Interviewer: The target is a bacterial DUF2442 domain-containing protein, possibly just one domain of it: MYWDVKTVKPLPDFRIYVEIEDGRKGIFDLKPYLDHGVFRELRDVHYFNRVGIVFGAITWPNEQDIAPETLLSEMLPVESTTPNPAPRCPPVMLTAEIVSARSSPAS

The starting binder is a nanobody, numbered sequentially rather than by an antibody scheme: QLQLVESGGGLVQAGGSMRLSCAASGFTGDLTWGWHRQAPGKQRELVAKIGSRRIDYDDSVKGRFTISRDNTKNTVYLQMNSLKVEDTAVYYCAAAVLIGDRYEEYWGQGTQVTVSS

Where does it sit?

Designer: Mainly against the target's strand residues Val54 and Thr59 and loop residues Phe55, Pro61, Glu63 and Asp65, with helical Arg50 also involved. All structures and binding effects here are computed, not measured.

Interviewer: The first round swaps the binder's threonine 32 to tryptophan and lysine 49 to arginine. What happens?

Designer: Thr32, in CDR1, grazes target Val54, Phe55 and Glu63. Lys49, in CDR2, lies against target Phe55 and forms a salt bridge with Asp65. Predicted affinity falls, and no reliable pose emerges. Either larger side chain might crowd the site.

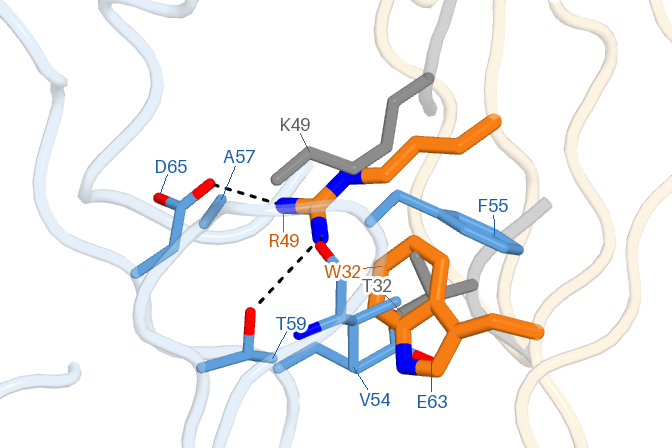
Threonine 32 to tryptophan and lysine 49 to arginine, with old side chains gray, new ones orange, and target residues including Phe55 and Asp65 blue. Throughout, dashed lines are the polar contacts of just the one model drawn; only those that persist from model to model count as bonds in the text.

Interviewer: What about threonine 32 to valine alone?

Designer: It ranks about the same. Val32 and binder Ala96 now both meet target Val54, but that extra nonpolar contact seems insufficient to matter.

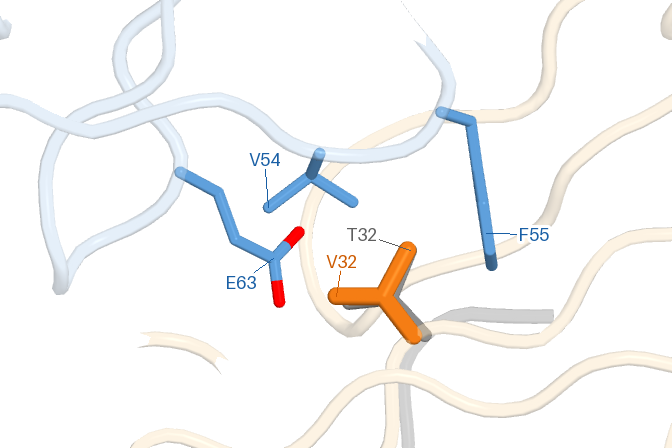
Threonine 32 to valine, beside target Val54, Phe55 and Glu63.

Interviewer: And arginine 54 to histidine with glutamate 105 to phenylalanine?

Designer: In CDR2, Arg54 pairs with target Asp65 and hydrogen-bonds through its backbone to Glu63. In CDR3, Glu105 rests against target Phe55 and hydrogen-bonds to its backbone. The variant underperforms badly in silico and cannot be placed confidently. Losing either side chain's polar interaction could be responsible.

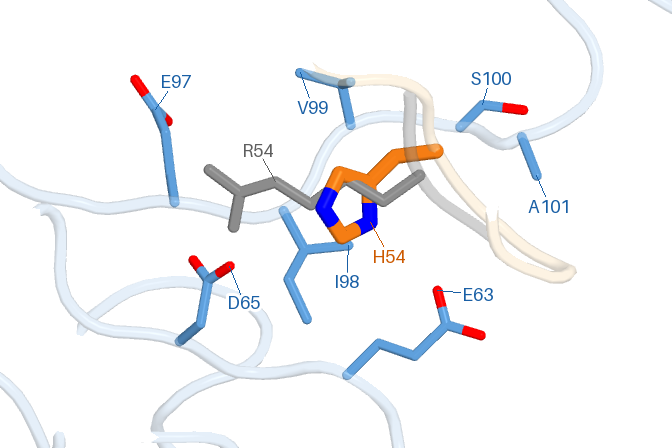
Arginine 54 to histidine, overlaid on the earlier pose near target Glu63 and Asp65.

Interviewer: How does glutamate 105 to alanine fare by itself?

Designer: The modelled interaction gets much weaker, with no dependable pose. This isolates Glu105, and the likely reason is that alanine can neither reach target Phe55 as well nor offer its backbone a side-chain hydrogen bond.

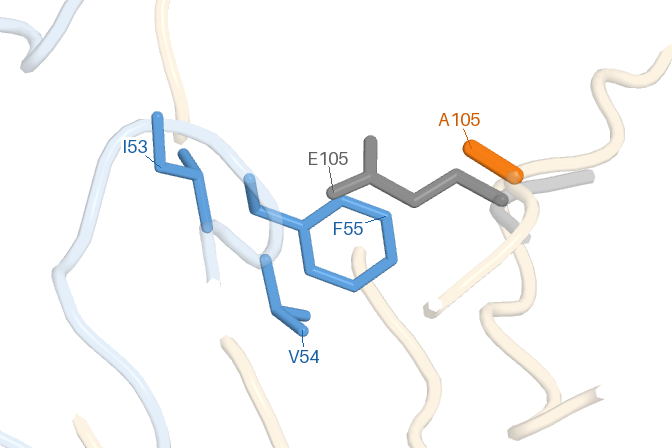
Glutamate 105 to alanine, with target Ile53, Val54 and Phe55.

Interviewer: Glycine 51 to isoleucine?

Designer: Gly51, in CDR2, only brushes target Glu63. The swap is predicted to diminish binding sharply. Without a trustworthy pose, I can only infer that a side chain lacks room, or that the loop needs glycine's backbone freedom.

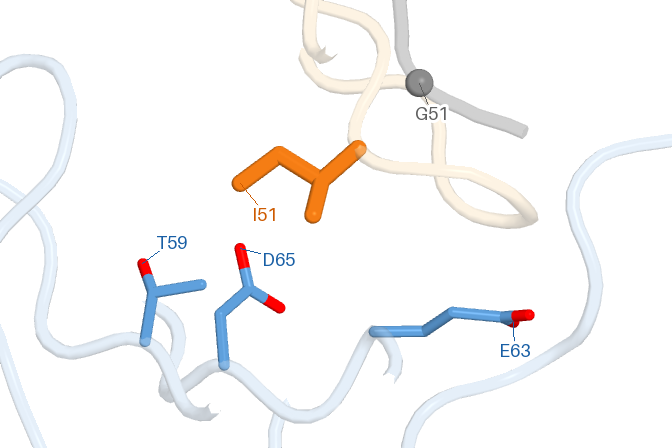
Glycine 51 to isoleucine, near target Thr59, Glu63 and Asp65.

Interviewer: What comes of arginine 53 to valine plus leucine 98 to valine?

Designer: Arg53, in CDR2, leans on target Glu63 and bonds to it through the backbone, while Leu98, in CDR3, contacts target Pro61. The pair ranks lower. In a shifted pose, Val53 keeps only the hydrogen bond and Val98 still meets Pro61. Binder Tyr103 gains a bond to target Thr59's backbone, but binder Arg54 loses its bond to Glu63. A looser hold on Glu63 may be the cost.

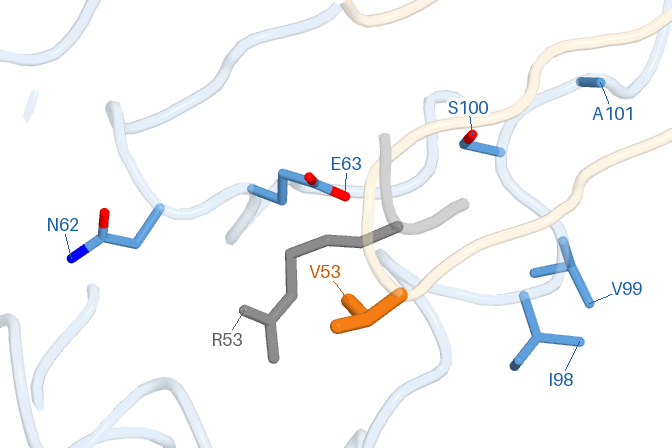
Arginine 53 to valine, beside target Asn62 and Glu63.

Interviewer: And serine 52 to leucine?

Designer: Ser52, in CDR2, hydrogen-bonds to target Glu63 through both backbone and side chain. Predicted affinity holds about steady. Leucine retains the backbone bond, suggesting that the hydroxyl is dispensable.

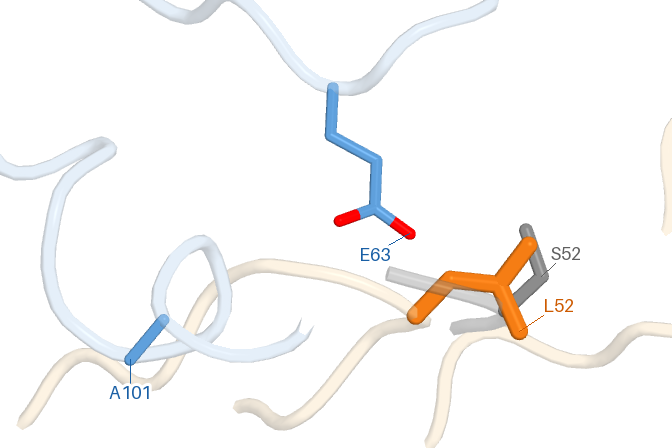
Serine 52 to leucine, with target Glu63 and Ala101.

Interviewer: Suppose the swaps are glycine 51 to tyrosine and alanine 95 to glycine.

Designer: Gly51 skims target Glu63, and Ala95, in CDR3, skims target Phe55. This ranks far lower, with no credible pose. A ring replacing glycine could well clash, though added flexibility in CDR3 might contribute.

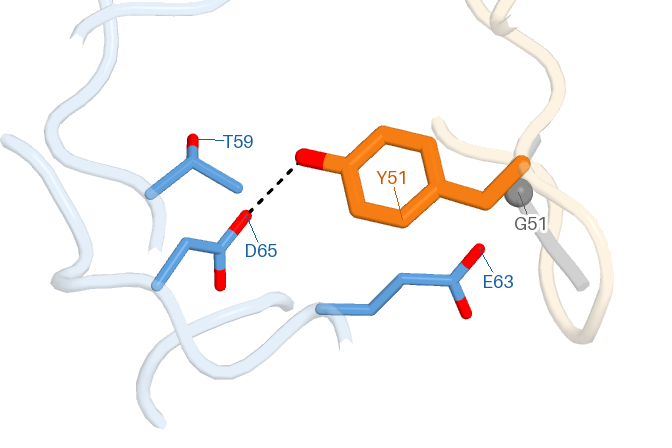
Glycine 51 to tyrosine, near target Thr59, Glu63 and Asp65.

Interviewer: How about glycine 51 to proline with arginine 53 to leucine?

Designer: Both original residues border target Glu63, with Arg53 making the fuller contact. Predicted affinity falls steeply, and the placement is uncertain. Proline restricts the backbone and may distort CDR2, but its effect cannot be separated from leucine's.

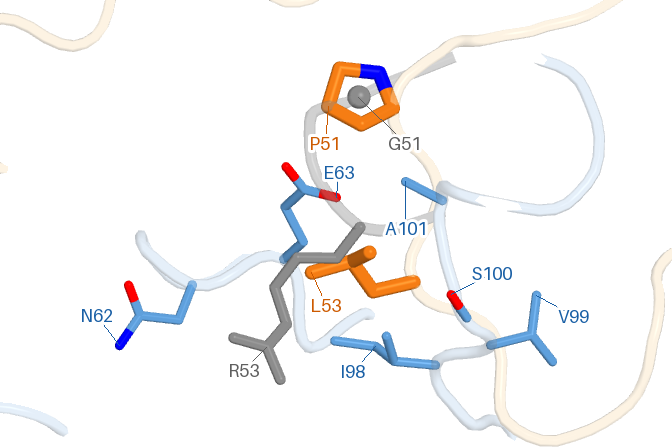
Glycine 51 to proline and arginine 53 to leucine, overlaid on the earlier pose by target Asn62 and Glu63.

Interviewer: Next, glycine 100 to glutamate and glutamate 105 to tyrosine?

Designer: Gly100, in CDR3, scarcely reaches target Arg50, while Glu105 holds the backbone of target Phe55. The modelled interaction becomes far weaker, leaving no reliable structure. Given the alanine result, removing Glu105 is the likelier cause.

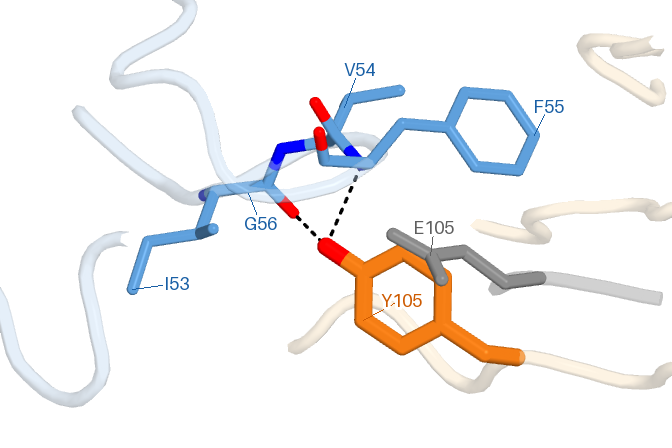
Glutamate 105 to tyrosine, beside target Val54, Phe55 and Gly56.

Interviewer: What does threonine 32 to isoleucine do?

Designer: The current lead is still the starting design, with Thr32 in only glancing contact. Isoleucine outperforms it in silico and is carried forward. Ile32 nestles against target Val54, Phe55 and Glu63. Binder Ala96 gains contact with target Val54, and binder Tyr103 with target Pro61, although binder Arg53 and Arg54 lose their backbone bonds to Glu63. Isoleucine probably fills a space that valine underfills and tryptophan may overfill.

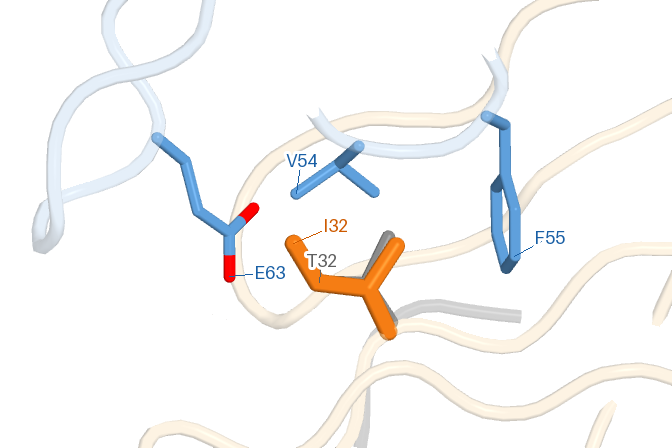
Threonine 32 to isoleucine, with target Val54, Phe55 and Glu63.

Interviewer: On that background, alanine 94 to tryptophan and leucine 98 to tyrosine?

Designer: These CDR3 residues sit against target Phe55 and Pro61, respectively. Together the swaps are predicted to diminish binding greatly, and no convincing pose results. The aromatic rings may be too bulky for those spaces.

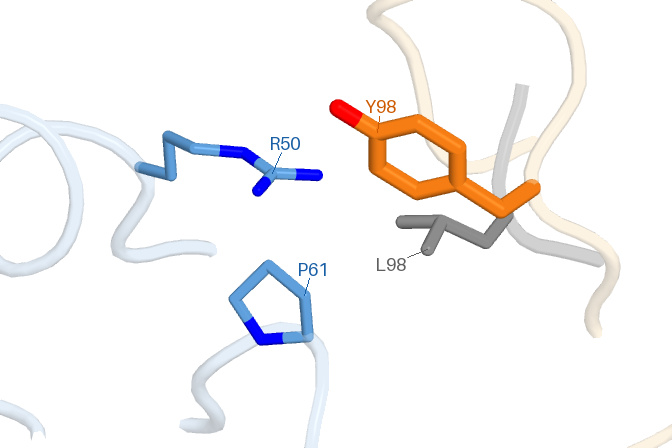
Leucine 98 to tyrosine, overlaid on the earlier pose near target Arg50 and Pro61.

Interviewer: And arginine 54 to serine with tyrosine 103 to tryptophan?

Designer: Binder Arg54 now bonds to target Glu63's backbone and pairs with Asp65. Tyr103, in CDR3, touches target Val54 and Pro61 and bonds to the latter's backbone. Predicted affinity rises, so both swaps join the current lead.

The pose shifts, and Trp103 spreads across target Gly52, Val54, Thr59 and Pro61. Ser54 gives up the salt bridge but bonds to target Glu63 through backbone and hydroxyl. Binder Arg53 regains its hold on Glu63 while losing a bond to target Asn62, and binder Ser52 loses its side-chain bond. The broader ring and the small polar residue could both help, but neither is tested alone.

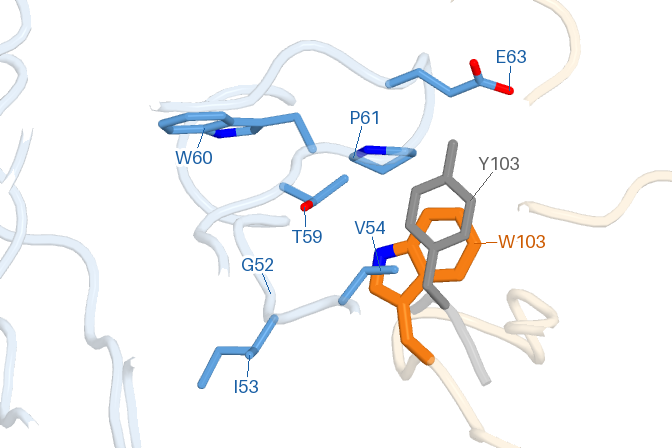
Tyrosine 103 to tryptophan, with target Gly52, Val54, Thr59 and Pro61.

Interviewer: What about alanine 94 to methionine?

Designer: Ala94 abuts target Phe55. The variant ranks far below the current lead. Methionine still touches Phe55, but the pose moves, costing binder Ser54 its backbone bond to target Glu63 and binder Asp101 its packing against target Arg50. The longer chain probably pushes the binder out of position.

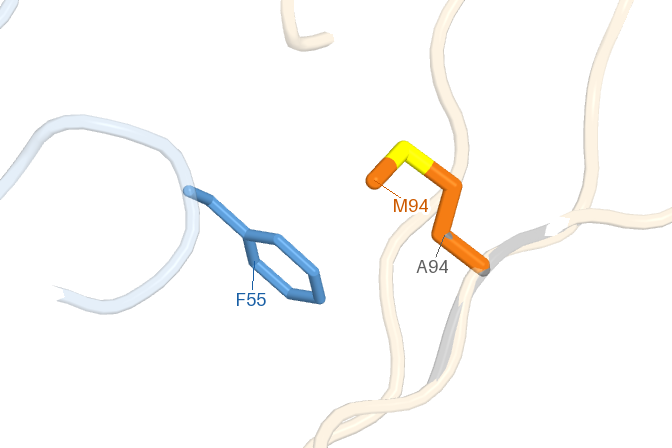
Alanine 94 to methionine beside target Phe55, with the old binder overlaid on the new pose.

Interviewer: Arginine 53 to lysine together with serine 54 to threonine?

Designer: Arg53 lies along target Asn62 and Glu63, and Ser54 hydrogen-bonds to Glu63. The modelled interaction is essentially unchanged. Despite a shift, both replacements keep their Glu63 contacts, Lys53 bonds to Asn62, and binder Ser52 regains its side-chain bond. Similar chemistry apparently does a similar job, and the lead stays.

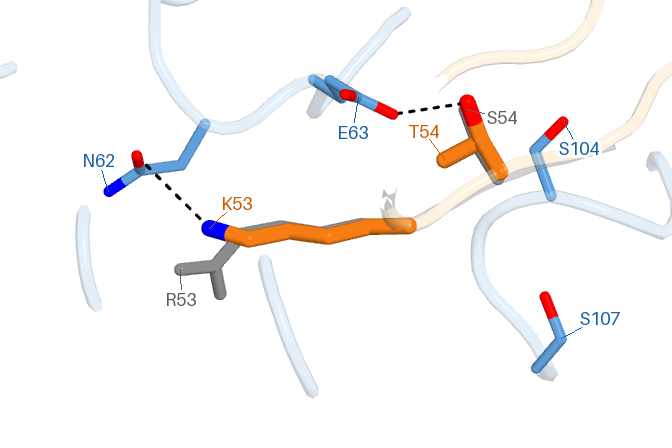
Arginine 53 to lysine and serine 54 to threonine, near target Asn62 and Glu63.

Interviewer: What follows from lysine 49 to tyrosine and serine 54 to tyrosine?

Designer: Lys49 contacts target Phe55 and pairs with Asp65, while Ser54 holds target Glu63. This combination underperforms heavily in silico. In the altered pose, Tyr49 keeps Phe55 without the salt bridge, and Tyr54 leaves Glu63 for target Asp65 and Val99. Binder Arg53 also loses Glu63, and binder Ala96 loses Phe55. The missing charge and disrupted Glu63 bonds are both plausible causes.

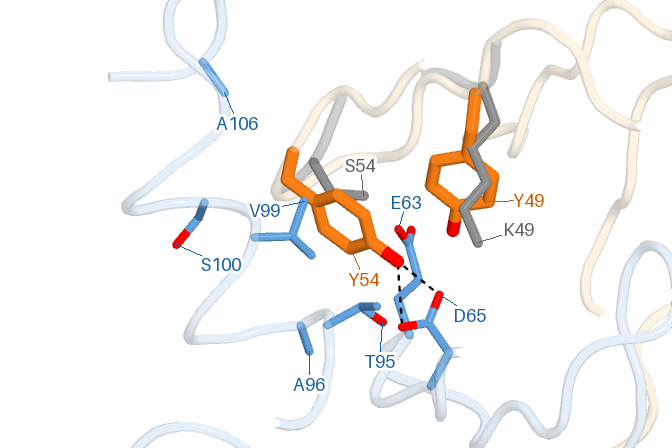
Lysine 49 to tyrosine and serine 54 to tyrosine near target Glu63, Asp65 and Val99, with the old binder overlaid on the new pose.

Interviewer: And aspartate 56 to serine with glycine 100 to aspartate?

Designer: Asp56, in CDR2, has no consistent partner in the current lead, and Gly100 just grazes target Arg50. Predicted affinity hardly moves, so neither swap is kept. Ser56 brushes target Arg102, and Asp100 finds no stable contact. The pose shifts, bringing binder Lys62 near the like-charged Arg102, parting binder Ile32 from target Phe55, and breaking binder Gln43's bond to target Tyr2. The contacts don't explain why this costs so little.

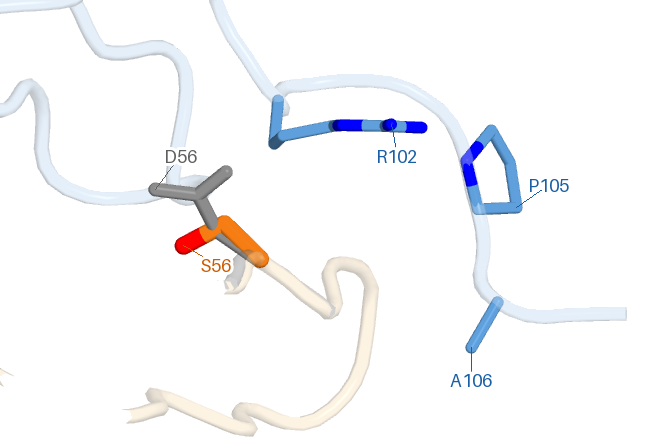
Aspartate 56 to serine, with target Arg102, Pro105 and Ala106.

Interviewer: How does glycine 51 to isoleucine do alongside serine 52 to methionine?

Designer: Gly51 lightly touches target Glu63, and Ser52's backbone bonds to it. The design ranks much lower and has no dependable pose. Isoleucine is the stronger suspect, since it does similar damage alone, whereas position 52 tolerates leucine in the starting design.

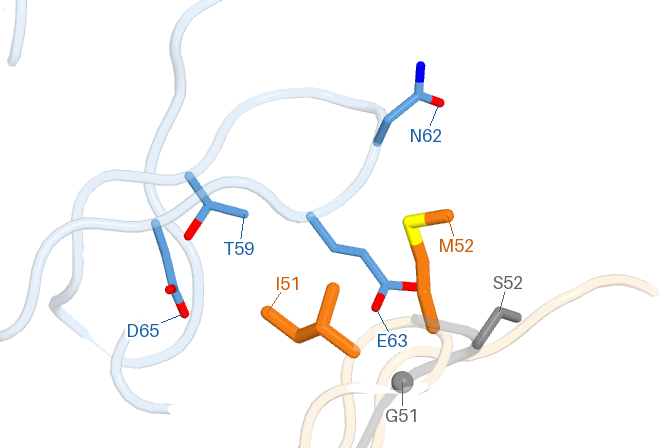
Glycine 51 to isoleucine and serine 52 to methionine, overlaid on the earlier pose near target Glu63 and Asp65.

Interviewer: Which design comes out best overall?

Designer: The one carrying threonine 32 to isoleucine, arginine 54 to serine and tyrosine 103 to tryptophan. It ranks far above the start, with a confidently predicted interface. Its sequence is: QLQLVESGGGLVQAGGSMRLSCAASGFTGDLIWGWHRQAPGKQRELVAKIGSRSIDYDDSVKGRFTISRDNTKNTVYLQMNSLKVEDTAVYYCAAAVLIGDRWEEYWGQGTQVTVSS

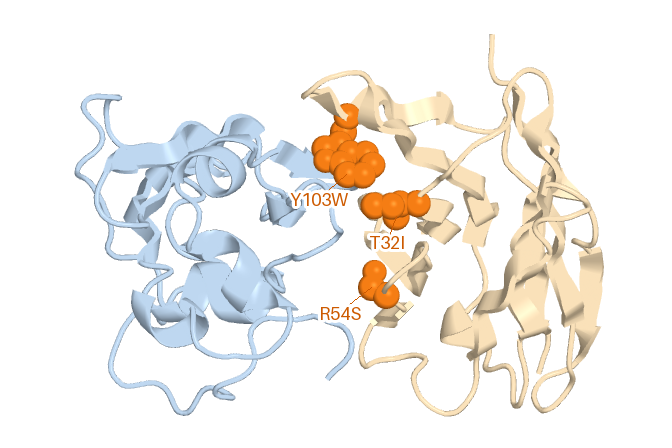
The whole final complex, with the target pale blue, the binder pale orange, and side chains that differ from the start as orange spheres.

Interviewer: So what does this target want from a binder?

Designer: The predictions favor a close, largely nonpolar fit around target Val54, Phe55 and Pro61. On the binder, that means isoleucine at 32, a small alanine at 94, and tryptophan at 103, at least when paired with serine at 54. Binder His36, Leu46, Ala96 and Leu98 complete that surface, and Glu105 supplies the bond to target Phe55's backbone.

For target Glu63, they favor CDR2 backbone hydrogen bonds from positions 52 to 54, with arginine or lysine at 53 and serine or threonine at 54. The best design also keeps binder Lys49 paired with target Asp65 and binder Asp101 with target Arg50, though neither bridge is tested alone.

They argue against replacing binder Gly51 or Glu105 and against enlarging Ala94. More tentatively, because the evidence comes from paired swaps, they disfavor large aromatic rings at binder positions 32, 49, 54 and 98.